User: The target is a VapC-family toxin from Corynebacterium, the toxin half of a type II toxin-antitoxin system, and the sequence shown may be only one domain of it. The binder is a nanobody, a single antibody domain.
Target sequence: MNSSGAVYVDTSALIPLAVSEVHSAWAKQVLDDKDLVSSVIGKVELARVPKRTEEFGAQILGLAAKLSLVGLNSEVVEFAGAIPGFLKALDAIHLGTWLLLRSREFHCDFVTADRQLARAATTVGATVIHPFGSEL
Starting binder: QVKLQESGGGLVQPGESLTLSCAVSVRSFKGLIMGWYRQAPGKQREMVASINSDGSTNYLDSVKGRFTVSRDNTKNTVKLQMNSLKPEDTAIYYCNAKLKLGDFSLDYWGQGTQVTVSS

Backbone model:
Amino acid sequence: MNSSGAVYVDTSALIPLAVSEVHSAWAKQVLDDKDLVSSVIGKVELARVPKRTEEFGAQILGLAAKLSLVGLNSEVVEFAGAIPGFLKALDAIHLGTWLLLRSREFHCDFVTADRQLARAATTVGATVIHPFGSEL
Amino acid sequence: QVKLQESGGGLVQPGESLTLSCAVSVRSFKGLIMGWYRQAPGKQREMVASINSDGSTNYLDSVKGRFTVSRDNTKNTVKLQMNSLKPEDTAIYYCNAKLKLGDFSLDYWGQGTQVTVSS
């Protein structure tokens, strides 16, 4: 997989593809025809989403199968721990994973529907795709 | 930054031998999967030989028994010994380093070195 046409996504950007909600149109638009990269932690997060119907469960499994997953290692942990400011641990792992990719010269945009994560990603120099417009 | 530099290509006659070498500038050489690929004019790039971090190797069927890949983790080098060269081995040979990050992997490539086996 190369960086052309690839984006890093956290789970908040993926769920709108499986269930109709306020960010669904945005998610479809920004993720269409993209190669999706995420952390192995994102697969865990998708597995932990409450499955209201068997159809929703199948859609979540389908999403998880589309991801190219980066493993969690000590480098990711170090990047995640060094991010300035407060982030929830799983969000820090997502952004830490993106920082690892950048450190290895794999350059991709960071896609999230989580406002705090979008701010943190911007602060560390990512080009961030988010649904908040100029009110980030 | 990962940098790969190939050397040892050239023009030879059928049945002769060449040794290709790849010098690798990298933070952690031992953890990489190293390989040699080749691309003849008008053809897709194909894997010729690979050598894993544990030293195990894989070869393209048409070069088995003729080519040997080796690595020196102290000198950060990979070599391809090519014996009994044939005209169909004519190609640009590329050194490749693969870093696996779970299911995701990154590939790094050298600039290539020409091997020409005269007919």
């Amino acid at each position: 997989m190369n960086s052309s046409g690839a984006v890093y996504v956290d789970t908040s950007a993926l769920i709108p593809l499986a269930v109709s909600e306020v960010h669904s149109a945005w998610a479809k638009q920004v993720l269409d025809d993209k190669d999706l990269v995420s952390s192995v932690i994102g697969k865990v997060e998708l597995a932990r989403v409450p499955k209201r119907t068997e159809e929703f469960g199948a859609q979540i499994l389908g999403l998880a199968a589309k991801l190219s997953l980066v493993g969690l290692n000590s480098e990711v942990v170090e990047f995640a721990g060094a991010i300035p400011g407060f982030l929830k641990a799983l969000d820090a792992i997502h952004l830490g994973t993106w920082l690892l990719l950048r450190s290895r010269e794999f350059h991709c945009d960071f896609v999230t529907a989580d406002r705090q994560l979008a701010r943190a990603a911007t602060t560390v120099g990512a080009t961030v795709i988010h649904p908040f417009g100029s009110e980030l | 930054q990962v940098k790969l530099q190939e050397s040892g290509g050239g023009l030879v006659q059928p049945g002769e031998s060449l040794t290709l070498s790849c010098a690798v500038s990298v933070r952690s050489f031992k953890g990489l999967i190293m390989g040699w690929y080749r691309q003849a004019p008008g053809k897709q790039r194909e894997m010729v030989a690979s050598i894993n971090s544990d030293g195990s190797t894989n070869y393209l069927d048409s070069v088995k028994g003729r080519f040997t890949v080796s690595r020196d983790n102290t000198k950060n080098t990979v070599k391809l010994q090519m014996n009994s060269l044939k005209p169909e081995d004519t190609a640009i040979y590329y050194c490749n380093a693969k870093l696996k990050l779970g299911d995701f992997s990154l590939d790094y490539w050298g600039q290539g070195t020409q091997v020409t086996v005269s007919s």
Where does the binder sit?

Reply: VapC toxins are generally known as RNA-cutting enzymes. The site combines a greasy patch with a polar rim. The patch includes target residues V37, V40, S68, L69, V70, L100 and L101, from strands and helices, with F106 at its edge. The rim includes target R104 and E105, and the loop residues N2 and S3 lie nearby.

In the starting model, the binder's CDR3 loop does most of the work. Binder F104 sits among target M1, V37, V70, L101 and F106, while binder L101 touches target V70. Backbone hydrogen bonds run from binder L101 to target G71, and from binder D103 and F104 to target L69. Binder L106 meets target R104 and F106. In CDR1, binder R27 forms a salt bridge with target E75 but also lies close to the like-charged target R104.

Residues are numbered sequentially along each chain, not by an antibody scheme. Poses and verdicts alike are a structure prediction model's reading of the interface; none is a laboratory measurement.

User: Take the mutant N58→D/L106→Y first. Position 58 is in CDR2 and 106 is in CDR3. How does it compare with the starting design?

Reply: It is predicted to be helpful, so it becomes the incumbent. Binder position 58 has no steady target contact before or after. L106 touches target R104 and F106, whereas Y106 keeps only F106, where two aromatic rings can suit each other. The pose also shifts: the backbone of binder R27 now hydrogen-bonds to target E105, and the side chain of binder Y108 bonds to the backbone of E105 instead of R104. Binder Q1 loses its contact with E105. Because the substitutions come together, neither can be credited alone.

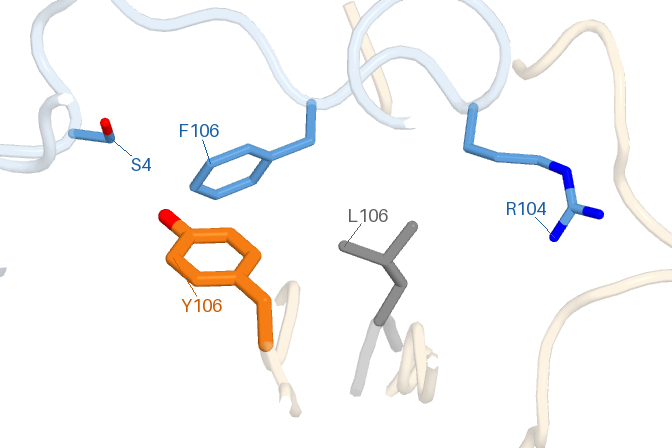
L106→Y on the binder, with the old side chain in gray, the new one in orange, and target S4, R104 and F106 in blue. Here and below, any dashes link polar atoms that lie close in one sampled model; the discussion ignores those that don't recur across predictions.

User: Next is G102→Y, near the tip of CDR3. What does a large side chain do there?

Reply: The calculation favors it, and the mutant takes over as the incumbent. G102 has no side chain and only grazes target L69 and G71. Y102 lies against target V40, L69, V70 and G71. A plausible reason is that the broad aromatic ring covers greasy surface that glycine leaves open.

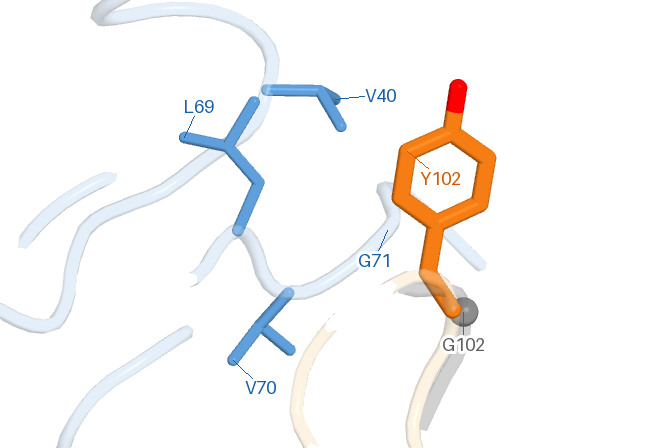
G102→Y on the binder, beside target V40, L69, V70 and G71.

User: Now G31→Y, in CDR1. This loop faces the polar rim, doesn't it?

Reply: Yes, and the substitution brings a further predicted gain, so Y31 is carried forward in the new incumbent. G31 comes only lightly near target R104, while Y31 rests against it. Binder S28 also becomes busier: its side chain hydrogen-bonds to the backbone of R104, and its own backbone bonds to target E105. An aromatic ring is a reasonable partner for a positively charged arginine, which may help settle this loop.

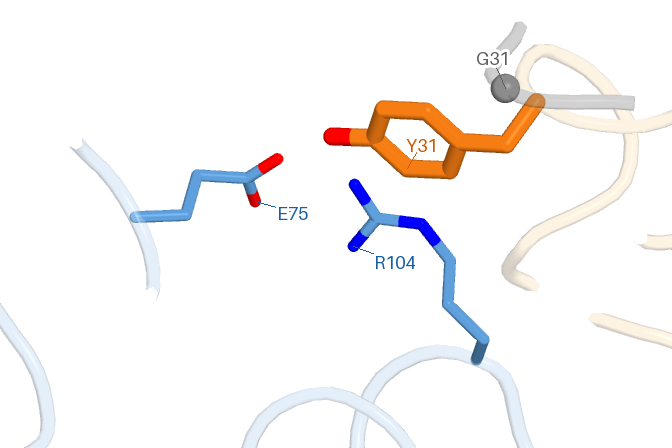
G31→Y on the binder, with target E75 and R104.

User: What about S28→T/L99→I? One is in CDR1, the other in CDR3, and both look conservative.

Reply: The pair gives a predicted loss, and the incumbent stays. S28 makes hydrogen bonds to target R104 and E105, but T28 keeps only its contact with R104. L99 touches target R104 and F106, while I99 merely grazes them. Threonine still has a hydroxyl, so polarity alone does not account for the lost bonds; its extra bulk may matter. The mutant does not show which substitution costs more.

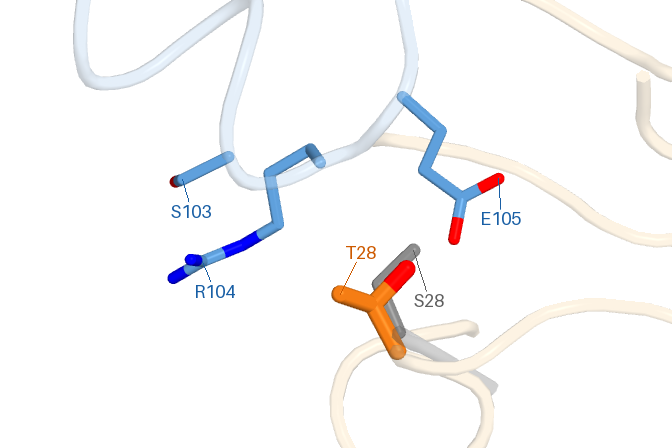
S28→T on the binder, with target S103, R104 and E105.

User: Then D103→F, in the middle of CDR3. Could a large ring find more grease here?

Reply: It is strongly disfavored by the calculation, so D103 remains in the incumbent. D103 lies against target L69 and shares a backbone-to-backbone hydrogen bond with it. For F103 the model settles on no reliable placement, so there are no new contacts to compare. One inference is that a bulky, greasy ring cannot stand in for a small, charged side chain at this point in the loop.

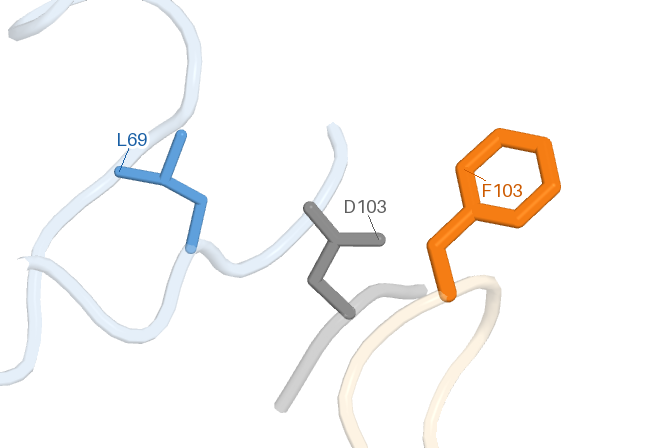
D103→F on the binder, beside target L69.

User: Consider Y102→G, which puts glycine back at a position already discussed. Does it undo the earlier step?

Reply: The calculation sees practically no difference, and the incumbent keeps Y102. The contacts do change: Y102 covers target V40, L69, V70 and G71, while G102 only brushes L69 and G71. The earlier gain at this position came before Y31 was present. With Y31 in place, the tyrosine's extra contact no longer translates into a clear predicted advantage, and the contacts do not explain why.

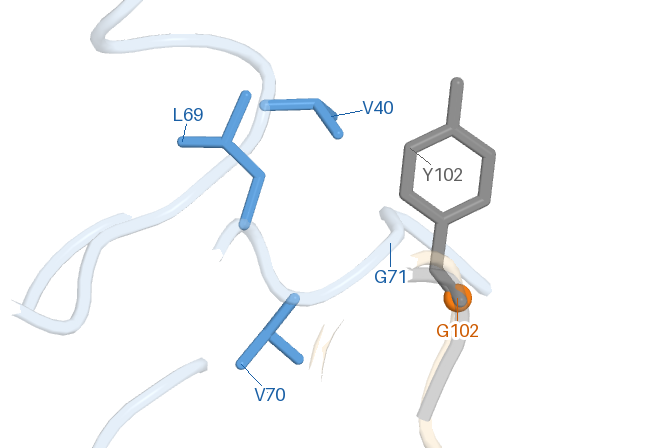
Y102→G on the binder, with target V40, L69, V70 and G71.

User: And F104→I? That swaps one greasy CDR3 side chain for another.

Reply: It brings a large predicted loss, and the incumbent is unchanged. F104 is the most deeply engaged side chain in the model, touching target V37, S68, V70, L101 and F106, while its backbone pairs with target L69. With I104 the model gives no dependable pose. Isoleucine is greasy too, so hydrophobicity alone seems insufficient; the flat aromatic ring may be what the patch accommodates.

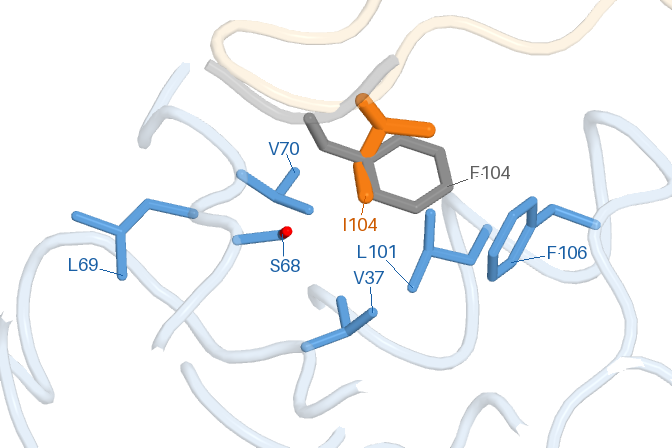
F104→I on the binder, among target V37, S68, L69, V70, L101 and F106.

User: How does L101→M/F104→V fare? Both positions are in CDR3, and both stay hydrophobic.

Reply: This mutant is also predicted to be very harmful, so the incumbent holds. Binder L101 touches target V70 and L100, and F104 fills the neighboring patch. Neither replacement has a trustworthy placement. Valine is smaller than phenylalanine and has no ring, which agrees with the F104→I result, but the paired design cannot say how much L101→M contributes.

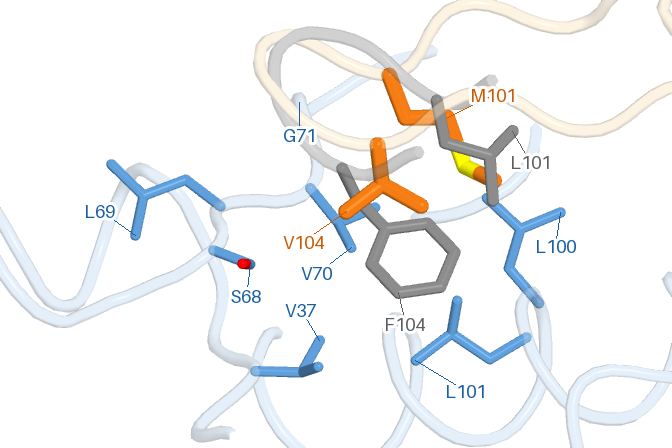
L101→M/F104→V on the binder, with target V37, S68, L69, V70, G71, L100 and L101.

User: Try F104→Y, then. It keeps the ring and adds a hydroxyl.

Reply: Even so, the predicted loss is large, and F104 stays in the incumbent. F104 sits mostly among greasy target residues, including V37, V70, L101 and F106. Y104 gives no pose that can be relied on. The likely problem is the added polar hydroxyl in a mainly hydrophobic setting. Taken with the isoleucine result, this suggests that the position calls for a ring that is also nonpolar.

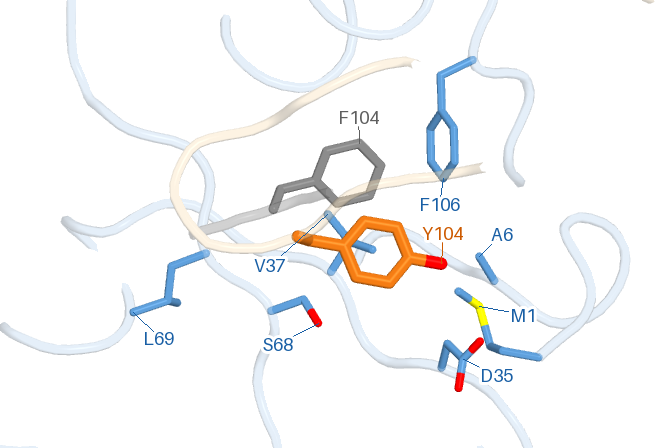
F104→Y on the binder, with target M1, A6, D35, V37, S68, L69 and F106.

User: Back to 102 with Y102→V. Since the surface there is greasy, would valine do?

Reply: No, it is strongly disfavored by the calculation, and the incumbent keeps Y102. The tyrosine contacts target V40, L69, V70 and G71, whereas V102 has no confident placement to compare. This is not simply a matter of lost surface, because glycine, which is smaller still, scores level with tyrosine. Valine's branched side chain may restrict the loop in a way that glycine does not, but the contacts cannot confirm it.

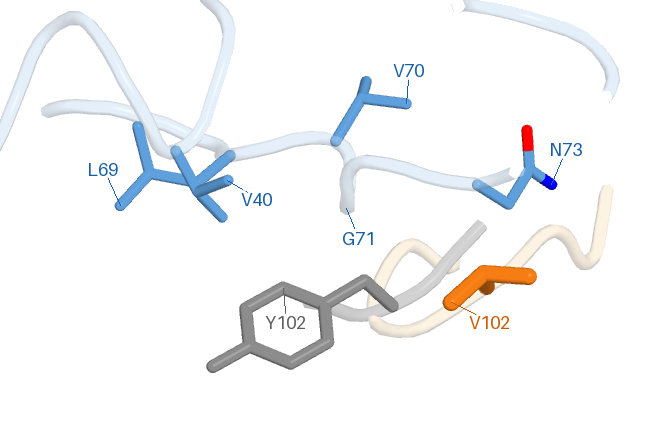
Y102→V on the binder, near target V40, L69, V70, G71 and N73.

User: Now Y31→M in CDR1. Methionine is long and flexible, so could it still reach R104?

Reply: It does reach, yet the mutant suffers a large predicted loss and the incumbent stands. Both Y31 and M31 touch target R104. What disappears is next door: binder S28 loses its hydrogen bonds to target E105, from backbone and side chain alike. Touching the arginine is therefore not enough. Methionine has no aromatic ring to set against the charge, which may be why it is a poor substitute.

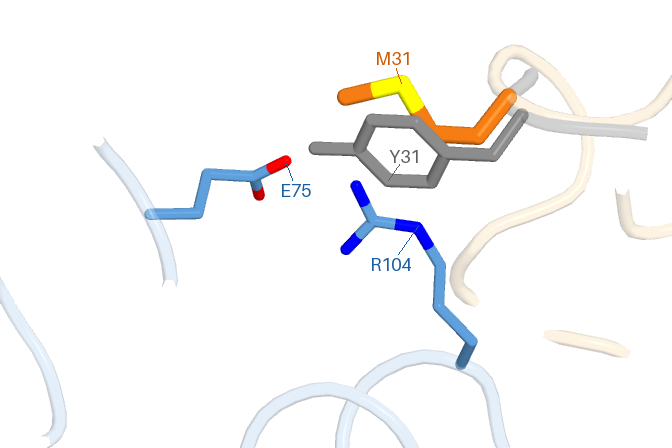
Y31→M on the binder, with target E75 and R104.

User: What happens with Y106→S, late in CDR3?

Reply: It is predicted to be harmful, though less severely than the previous substitution, and the incumbent is kept. Both Y106 and S106 touch target F106, but binder L99 loses its own contact with that residue. Serine is small and polar, so it probably offers the aromatic F106 a poorer surface than tyrosine does.

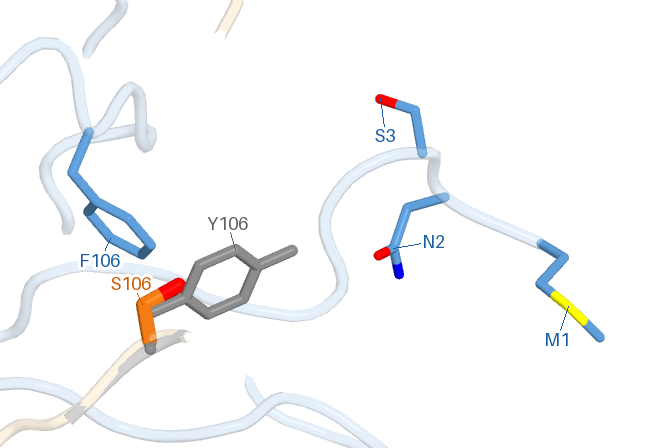
Y106→S on the binder, with target M1, N2, S3 and F106.

User: And Y108→K, at the end of the same loop? There is an acidic residue close by.

Reply: The calculation disfavors it strongly, so Y108 remains. In the incumbent, Y108 has only light contact with target N2, E105 and F106. A lysine might be expected to suit the negatively charged E105, but the model finds no reliable pose for K108. Such light contacts do not explain so large a loss.

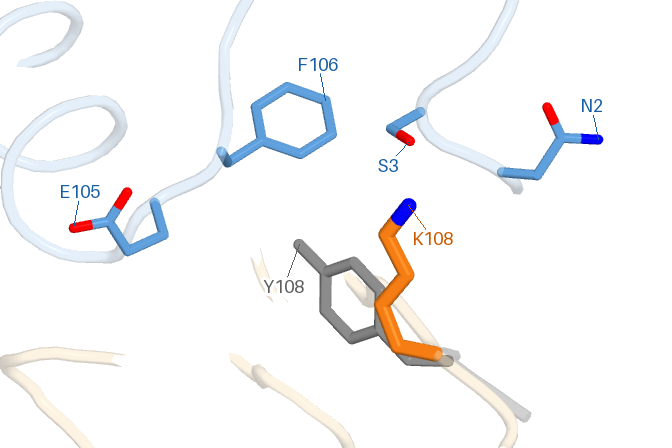
Y108→K on the binder, with target N2, S3, E105 and F106.

User: Consider R27→N in CDR1, which removes a positive charge.

Reply: It is predicted to be harmless, neither better nor worse, and the incumbent keeps R27. The contact here is a hydrogen bond from the binder's backbone to target E105, and N27 makes it too. Since the bond does not depend on the side chain, the arginine's charge appears dispensable in this pose.

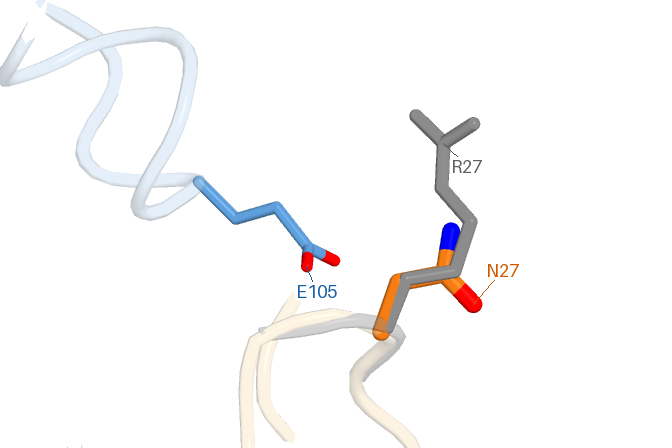
R27→N on the binder, beside target E105.

User: What about Y31→G/Y106→L, which returns two positions to their starting residues?

Reply: The pair brings a large predicted loss, and both tyrosines stay in the incumbent. G31 has no steady target contact, where Y31 rests on R104. L106 still touches target F106, as Y106 does. The pose shifts as well: binder V26 and the backbone of R27 let go of target E105, and S28 loses its bond to the backbone of R104. Binder Q1 regains E105, and Y108 bonds again to the backbone of R104, but these do not make up the difference. The loss belongs to the pair, not to either substitution alone.

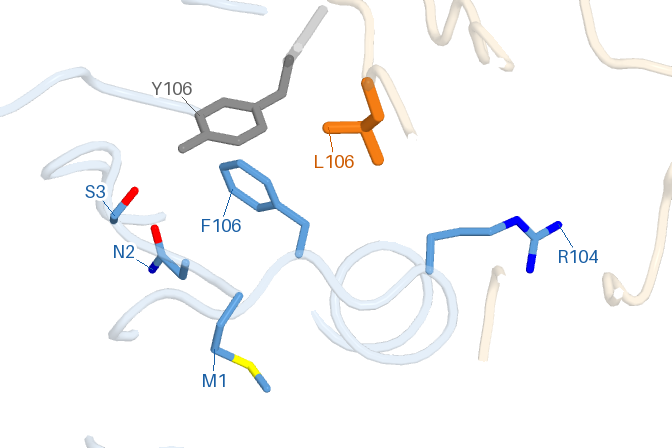
Y106→L on the binder, with target M1, N2, S3, R104 and F106.

User: And M34→L, also in CDR1?

Reply: The prediction is essentially unchanged, so the incumbent is retained. Neither M34 nor L34 has a steady target contact. Binder Q1 and Y108 each pick up a contact with target M1, without a visible benefit. Exchanging one greasy side chain for another away from the interface is a mild change, which fits the neutral result.

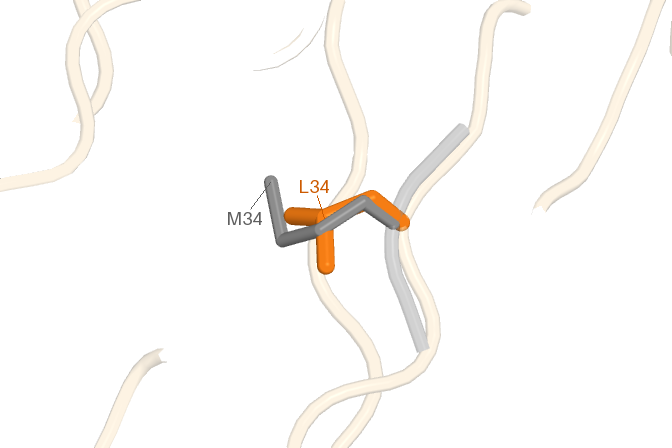
M34→L on the binder, with no target residue close enough to be drawn.

User: So which design stands as the overall best?

Reply: It is the incumbent carrying N58→D, L106→Y, G102→Y and G31→Y, with a large predicted gain over the starting design. The model is moderately confident in its interface.
Best design: QVKLQESGGGLVQPGESLTLSCAVSVRSFKYLIMGWYRQAPGKQREMVASINSDGSTDYLDSVKGRFTVSRDNTKNTVKLQMNSLKPEDTAIYYCNAKLKLYDFSYDYWGQGTQVTVSS

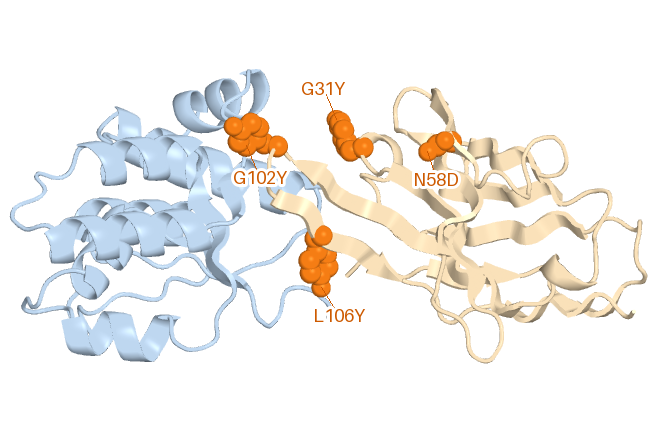
The whole complex, with the target in pale blue, the binder in pale orange, and the side chains that differ from the start as orange spheres.

User: What does this target want from a binder, then?

Reply: The predictions favor a CDR3 that fills the greasy patch and a CDR1 that holds the polar rim. At binder 104, beside target V37, V70, L101 and F106, they favor phenylalanine: isoleucine lacks the ring, tyrosine adds polarity, and both fare far worse. Binder D103, next to target L69, is best kept, and a bulky phenylalanine there is best avoided.

At binder 102, tyrosine helps at first but later proves no better than glycine, so its value is uncertain; valine is the choice to avoid. At 106, facing target F106, tyrosine is preferred to serine, while its advantage over leucine is seen only alongside other substitutions. Y108 is worth keeping, and lysine there is disfavored, for reasons the contacts leave open.

On the rim, an aromatic residue at binder 31 suits target R104, and neither glycine nor methionine matches it, though glycine's later loss comes in a pair. Keeping S28 and L99 is the cautious choice, since they are tested only together. L101 is likewise changed only alongside F104, so its own need is unresolved. Positions 27 and 34 tolerate the substitutions tried, and the effect of N58→D alone remains unknown.